# Side-chain replacements in a minibinder against biotin carboxyl carrier protein

The target is the biotin carboxyl carrier protein of acetyl-CoA carboxylase from *Lactiplantibacillus fabifermentans*. The binder has 81 residues and three helices.

Target sequence: MGLNMTAINAQSLQDVLTAFDASSAQQLDLKTNAFEIHLDKTAGEIATNTPTATQSIMPEKTNDTATETNQQDIKAPLVGIAYLAPKPGAAPFVQVGDIIKVGQTVAVIEAMKLINEVPSTVAGKVTRIIVTDETLVEFGAPLIEVEVTS

Starting binder: GPSISAAELEALIQAALEKNRPAFEEYIKQNPEAIKKLMKENAEEGRERALRILEKYGPNNPAALGYVAQFLYFLEWAKSQ

Computed backbone of the complex, before any changes:
């Protein structure tokens, strides 16, 4: 019997929002039990000199017929923050033009201390790094585009 | 800045939960002891991180909603163990 959890109830959500108000909230105005959230990010902190505040631009209209008929995407195995390098300042796992092999780590996804290495499921040439480093991704989000060569 | 009522946020998180439930179930199926340990040892830290993600990316970002839904689902699952 698989786990059949009903929808998350209001108490669990209230616990999340209440803890935010109690700890280090910078501008998330939590209200009481009948809570109301005002997301006025004033502290949008920081990436002043390096990584841009990454806008998720979705300019996905490159629709070239058959230019890359053997393309496959390597996708996020869970929701979390994607990292393209093993450590801040380190070289990325892969770059456009690299030849990669099945099982080769191409990114990691972090969620609540769980580090998930993302191994390539194909061998081929990296044609595009789709995800921006240090960016929150959904399950199944495409991270890296690969032209399969074997 | 933009604001959202608690009822609207709850509905968005509920929708993200339903959208992602198969993926959450599969991940737990493959990592049950790690999730159980994580939630039992780090529920408060996980809660705080989920709220910071929602604050940083906003309640209309599907990945942020999914992150919060993922945390809540893992927490509720771990409590039932």
């Amino acid at each position: 019997m698989g786990l059949n959890m009903t929808a998350i109830n209001a108490q669990s959500l209230q616990d999340v929002l209440t803890a935010f108000d109690a700890s280090s909230a910078q501008q998330l105005d939590l209200k009481t039990n009948a809570f109301e959230i005002h997301l006025d990010k004033t502290a949008g902190e920081i990436a002043t000199n390096t990584p841009t505040a990454t806008q998720s631009i979705m300019p996905e209209k490159t629709n070239d017929t058959a230019t890359e008929t053997n393309q496959q995407d390597i996708k996020a195995p869970l929701v979390g923050i994607a990292y393209l390098a093993p450590k801040p300042g380190a070289a990325p796992f892969v770059q456009v033009g690299d030849i990669i092999k099945v099982g080769q780590t191409v990114a990691v996804i972090e969620a609540m201390k769980l580090i998930n290495e993302v191994p390539s499921t194909v061998a081929g040439k990296v044609t595009r790094i789709i995800v921006t480093d240090e960016t929150l991704v959904e399950f199944g989000a495409p991270l890296i585009e690969v032209e399969v060569t074997s | 800045g933009p604001s959202i009522s608690a009822a609207e946020l709850e509905a968005l998180i509920q929708a993200a939960l339903e959208k992602n439930r198969p993926a959450f179930e599969e991940y737990i199926k493959q990592n049950p002891e790690a999730i159980k340990k994580l939630m039992k040892e780090n529920a408060e830290e996980g809660r705080e991180r989920a709220l910071r993600i929602l604050e940083k990316y906003g309640p209309n970002n599907p990945a942020a909603l999914g992150y919060v839904a993922q945390f809540l689902y893992f927490l509720e699952w771990a409590k039932s163990q």

The site centres on two target loop segments, L78–V79 and A111–L114, beside a patch running from L136 to F139. It is largely nonpolar, with charges at E110, K113 and E138, and the target's N-terminal region supplies further surface. All structures and binding outcomes here are computed predictions, not measurements.

Each mutant is made from the current lead, initially the starting binder, and compared with it. Replacements always refer to binder positions.

## 1. G46→L

G46→L, in helix 2, is expected to help. Glycine only grazes target M112, whereas leucine rests against both M112 and K113. The binder moves somewhat, and its Q70 also reaches M112. Leucine probably fills space that glycine leaves empty, and it is also the better helix former. This mutant becomes the current lead.

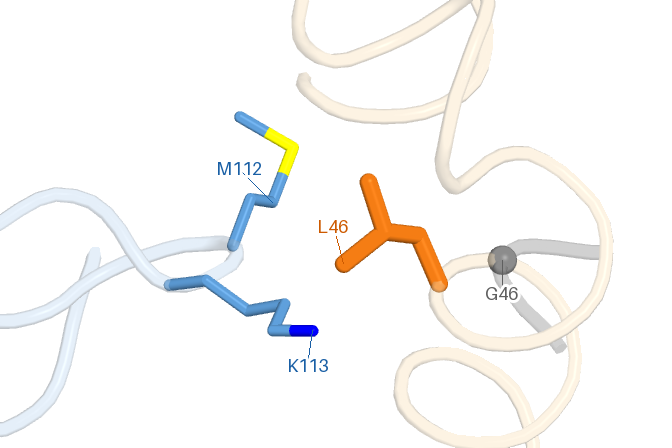
G46→L beside target M112 and K113, with the old side chain in gray, the new one in orange and target residues in blue. Throughout, dashed lines are the polar contacts of just the one model drawn; the description keeps to bonds found in a majority of the models.

## 2. Q70→M

With Q70→M in helix 3, the modelled interface improves. Glutamine hydrogen-bonds to the backbone of target V79 and touches M112. Methionine gives up that bond but nestles among target L78, V79, A111 and M112, while binder F24 gains contact with L78. Broad nonpolar contact appears to outweigh the lost bond, and M70 is carried forward.

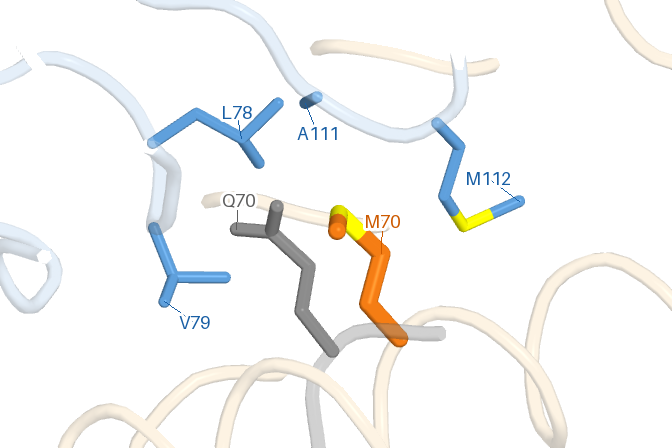
Q70→M with target L78, V79, A111 and M112.

## 3. K79→N

K79→N, in helix 3, leaves predicted binding about the same. Neither side chain makes lasting contact with the target, which probably explains why removing the charge matters little. The current lead keeps K79.

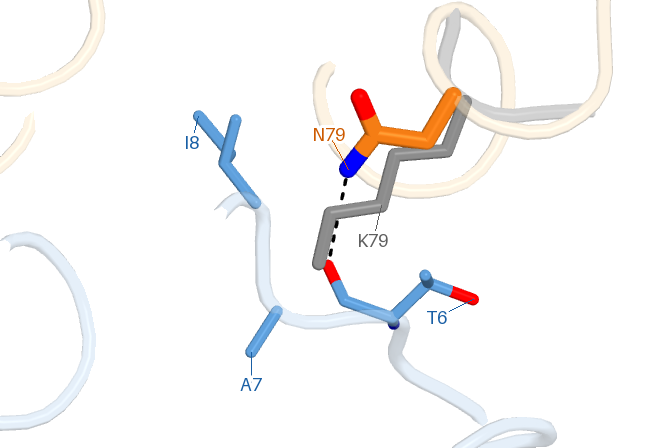
K79→N with target T6, A7 and I8, the old binder overlaid on the new pose.

## 4. A23→P, Y27→F and F74→L

The mutant combining A23→P and Y27→F in helix 1 with F74→L in helix 3 is more likely to bind, by the model. P23 keeps alanine's contact with target F139 but loses L78. F27 drops tyrosine's hydrogen bond to target N116, yet still lies against L78, L114 and N116 and adds A111. L74 meets target M112, as phenylalanine does.

Binder N31 also gains contact with target L114. A closer nonpolar fit around the loops is plausible, but no single replacement can be credited. All three enter the current lead.

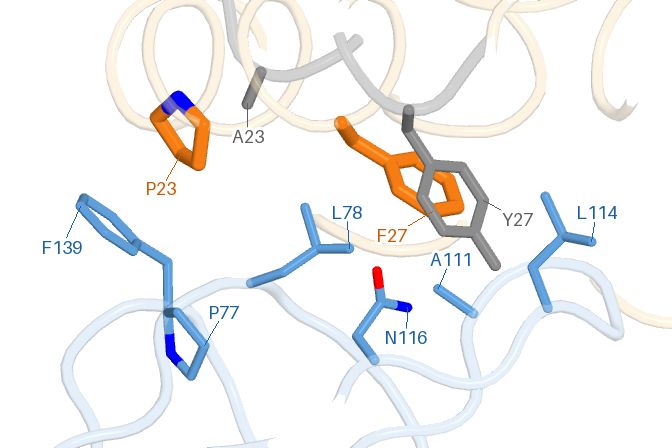
Y27→F and A23→P with target L78, A111, L114, N116 and F139.

## 5. M70→Q

The reversion M70→Q is expected to hurt. Glutamine recovers its hydrogen bond to the backbone of target V79 and still touches V79 and M112, but loses L78 and A111. Together with mutant 2, this suggests that the position needs nonpolar coverage more than a polar bond. M70 stays.

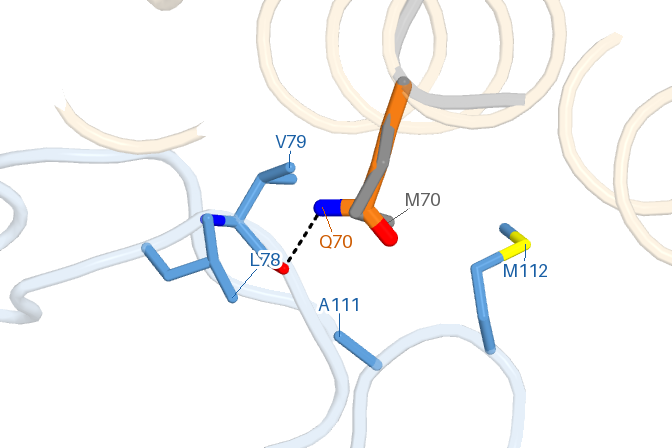
M70→Q with target L78, V79, A111 and M112, the old binder overlaid on the new pose.

## 6. F27→Y, L54→N and L74→F

When F27→Y, L54→N and L74→F are made together, the modelled interface deteriorates. Y27 retains phenylalanine's contacts and adds hydrogen bonds to target N116 and the A111 backbone. In helix 2, N54 loses leucine's contact with target F20 and merely brushes I37. F74 remains against target M112.

The added bonds do not offset whatever is lost. Uncovering F20 or burying a hydroxyl could each carry a cost, but the effects cannot be separated. The current lead stands.

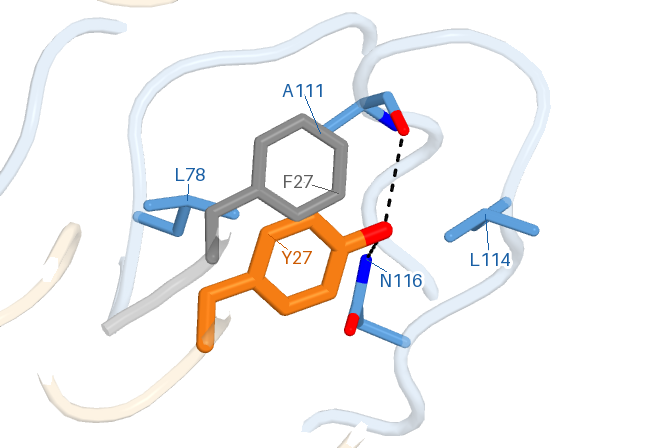
F27→Y with target L78, A111, L114 and N116.

## 7. A63→M

A63→M, in helix 3, makes the binder less likely to bind, by the model. Both side chains sit against target L136, V137 and E138, so the contacts alone do not explain the loss. Alanine may already fill the available room, leaving methionine to displace the helix. A63 is retained.

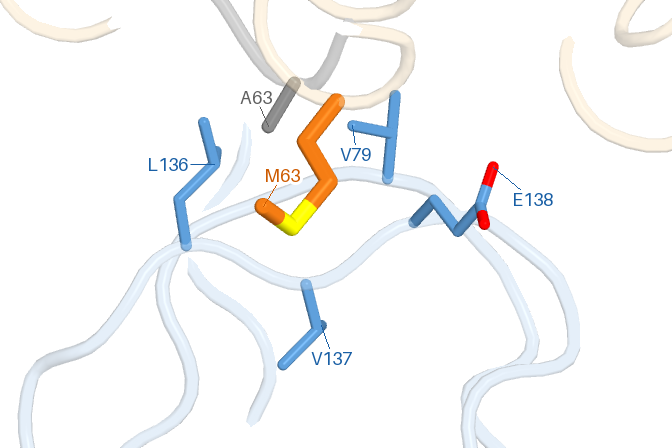
A63→M with target V79, L136, V137 and E138.

## 8. P23→A, F27→Y and M70→Q

The triple reversion P23→A, F27→Y and M70→Q is expected to hurt greatly. A23 regains target L78, and Y27 hydrogen-bonds to N116 and the A111 backbone. Q70 bonds to the target V79 backbone but loses L78, A111 and M112. Elsewhere, binder F24 leaves target L78 and V79, although binder L38 and M39 pick up M112.

Again, added hydrogen bonds accompany a poorer prediction. The decline exceeds that of M70→Q alone, suggesting that position 23, position 27 or both also matter. None of the three is kept.

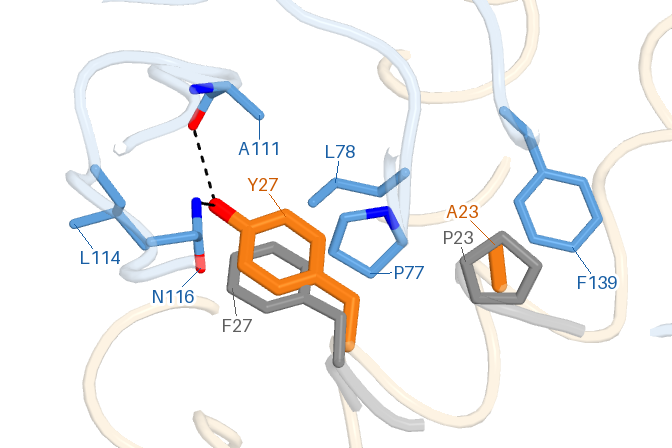
F27→Y and P23→A with target L78, A111, L114, N116 and F139.

## 9. L74→W

The modelled interface deteriorates with L74→W. Tryptophan keeps leucine's contact with target M112 and extends to L78. However, binder F27 loses target A111, and binder N31 and A34 lose L114. The bulky ring may push these neighbours off the loop, so L74 remains in the current lead.

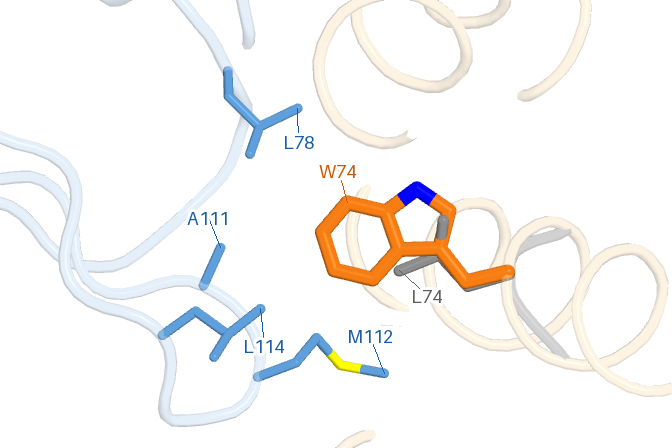
L74→W with target L78, A111, M112 and L114, the old binder overlaid on the new pose.

## 10. A6→D

A6→D, early in helix 1, is expected to be neutral. Neither residue engages the target consistently, so the new charge probably has no partner to attract or repel. The replacement is not adopted.

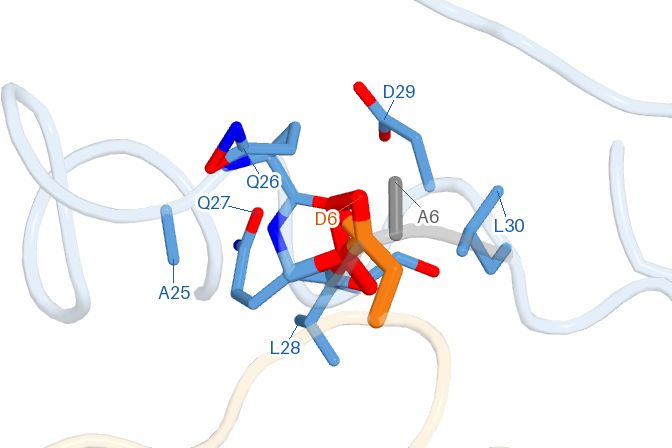
A6→D with target A25 through L30.

## 11. L46→M

After L46→M, the modelled interface is essentially unchanged. Methionine covers target M112 and K113 as leucine does, although binder L74 slips off M112. Either medium-sized nonpolar side chain seems able to occupy the space left by the original glycine. The current lead keeps L46.

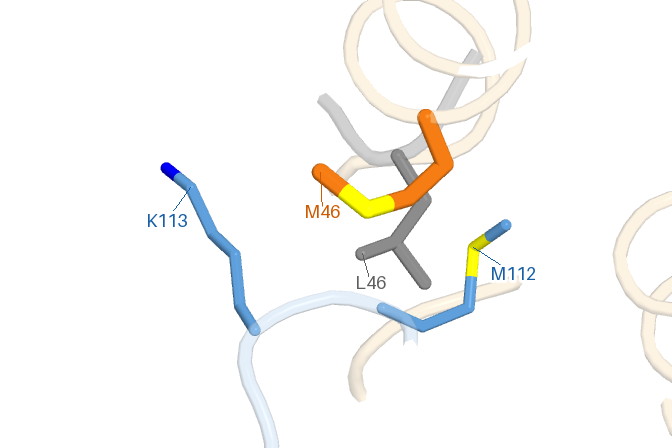
L46→M with target M112 and K113.

## 12. A11→L, L17→M and L38→F

With A11→L and L17→M in helix 1 and L38→F in helix 2, the mutant is far less likely to bind, by the model. Position 11 stays clear of the target, and position 17 exchanges target I8 for M5. F38 keeps target L114 and adds K113.

Meanwhile, binder F24, F27 and N31 lose target V79, A111 and L114, respectively. As in mutant 9, a larger ring beside the loop may disturb its neighbours, but F38 is not tested alone. All three replacements are discarded.

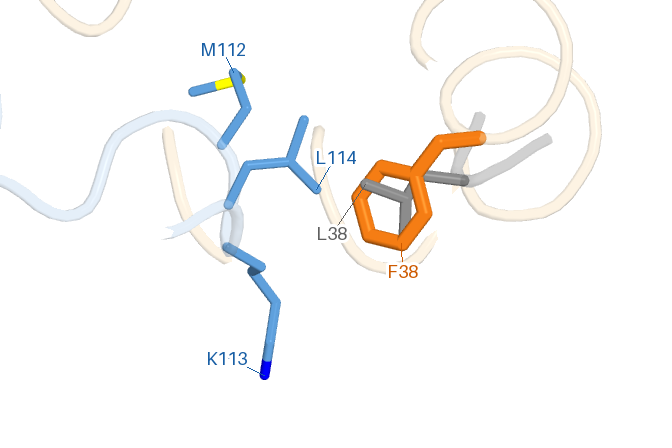
L38→F with target M112, K113 and L114.

## 13. P59→H

P59→H, in the loop between helices 2 and 3, is expected to make little difference. Proline touches target F20, while histidine finds no stable partner. That peripheral contact appears dispensable, and the current lead is unchanged.

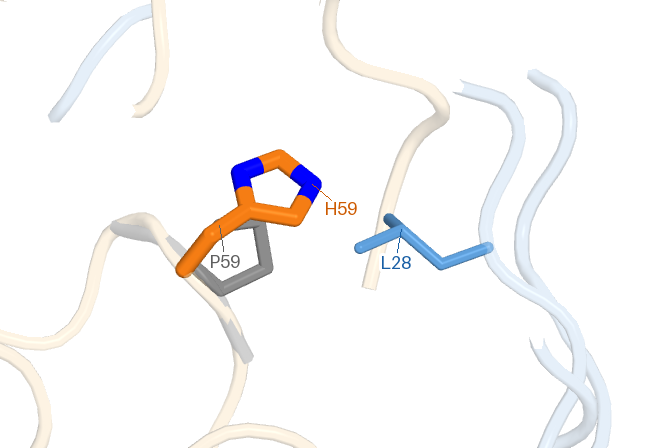
P59→H with target L28, the old binder overlaid on the new pose.

## 14. I4→V, E10→S and R21→L

The combination of I4→V near the N-terminus with E10→S and R21→L in helix 1 is about as likely to bind as the current lead, by the model. Positions 4 and 10 have no persistent target contact before or after, and leucine loses arginine's faint contact with target M5. The binder adopts a different pose, which these contacts do not explain. Nothing is carried forward.

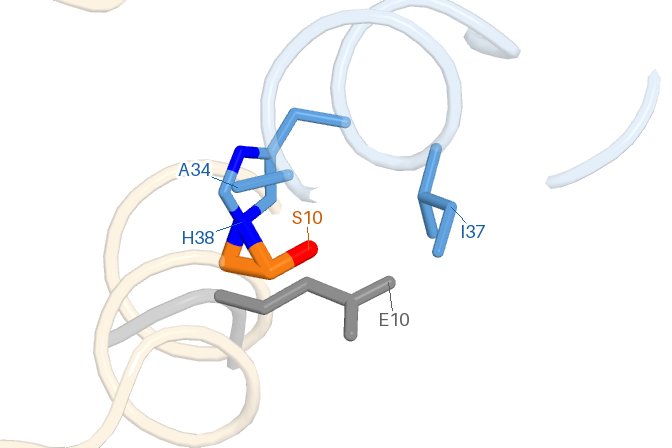
E10→S with target A34, I37 and H38, the old binder overlaid on the new pose.

## 15. L54→M

The modelled interface holds steady with L54→M. Both side chains lie against target F20, consistent with methionine offering a similar nonpolar surface to the ring. Unlike the asparagine in mutant 6, it preserves the contact. L54 stays.

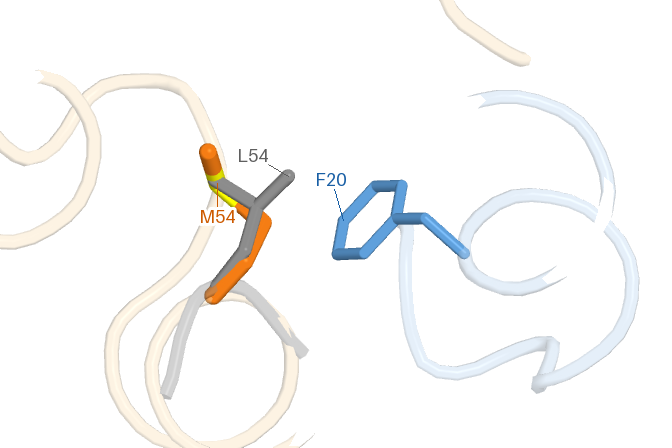
L54→M with target F20, the old binder overlaid on the new pose.

## 16. E76→L

E76→L, in helix 3, is expected neither to help nor to hurt. Glutamate touches target N9, whereas leucine forms no regular contact, so this interaction probably contributes little. The current lead keeps E76.

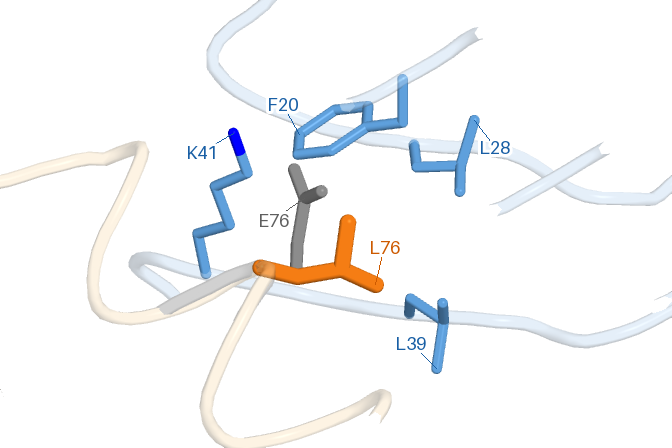
E76→L with target F20, L28, L39 and K41, the old binder overlaid on the new pose.

## Final design and target preferences

The best design is mutant 4, which carries A23→P, Y27→F, G46→L, Q70→M and F74→L. Its interface is confidently modelled, and it is far more likely to bind than the starting binder, by the model.

Final binder: GPSISAAELEALIQAALEKNRPPFEEFIKQNPEAIKKLMKENAEELRERALRILEKYGPNNPAALGYVAMFLYLLEWAKSQ

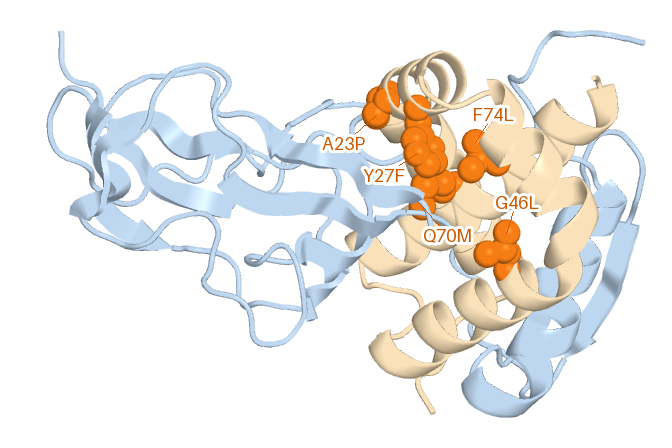
The final complex, with the target in pale blue, the binder in pale orange and side chains that differ from the start as orange spheres.

The predictions favor close nonpolar coverage of the target's L78–V79 and A111–L114 loops. The clearest preferences are methionine at binder position 70, bridging both loops, and leucine or methionine at 46, against target M112 and K113. Binder P23, F27 and L74 are favored as a set. Alanine suits position 63, opposite target L136–E138, and leucine and methionine serve equally at 54, against target F20.

Binder K19, E45 and R49 form salt bridges with target E138, K113 and E110, respectively, although their value is untested. Replacements at peripheral binder positions such as 6, 59, 76 and 79 have little predicted effect.

The predictions argue against trading nonpolar coverage for a hydrogen bond at position 70, and possibly at 27. They also disfavor extra bulk where the fit seems already close: methionine at 63, tryptophan at 74 and, less certainly, phenylalanine at 38.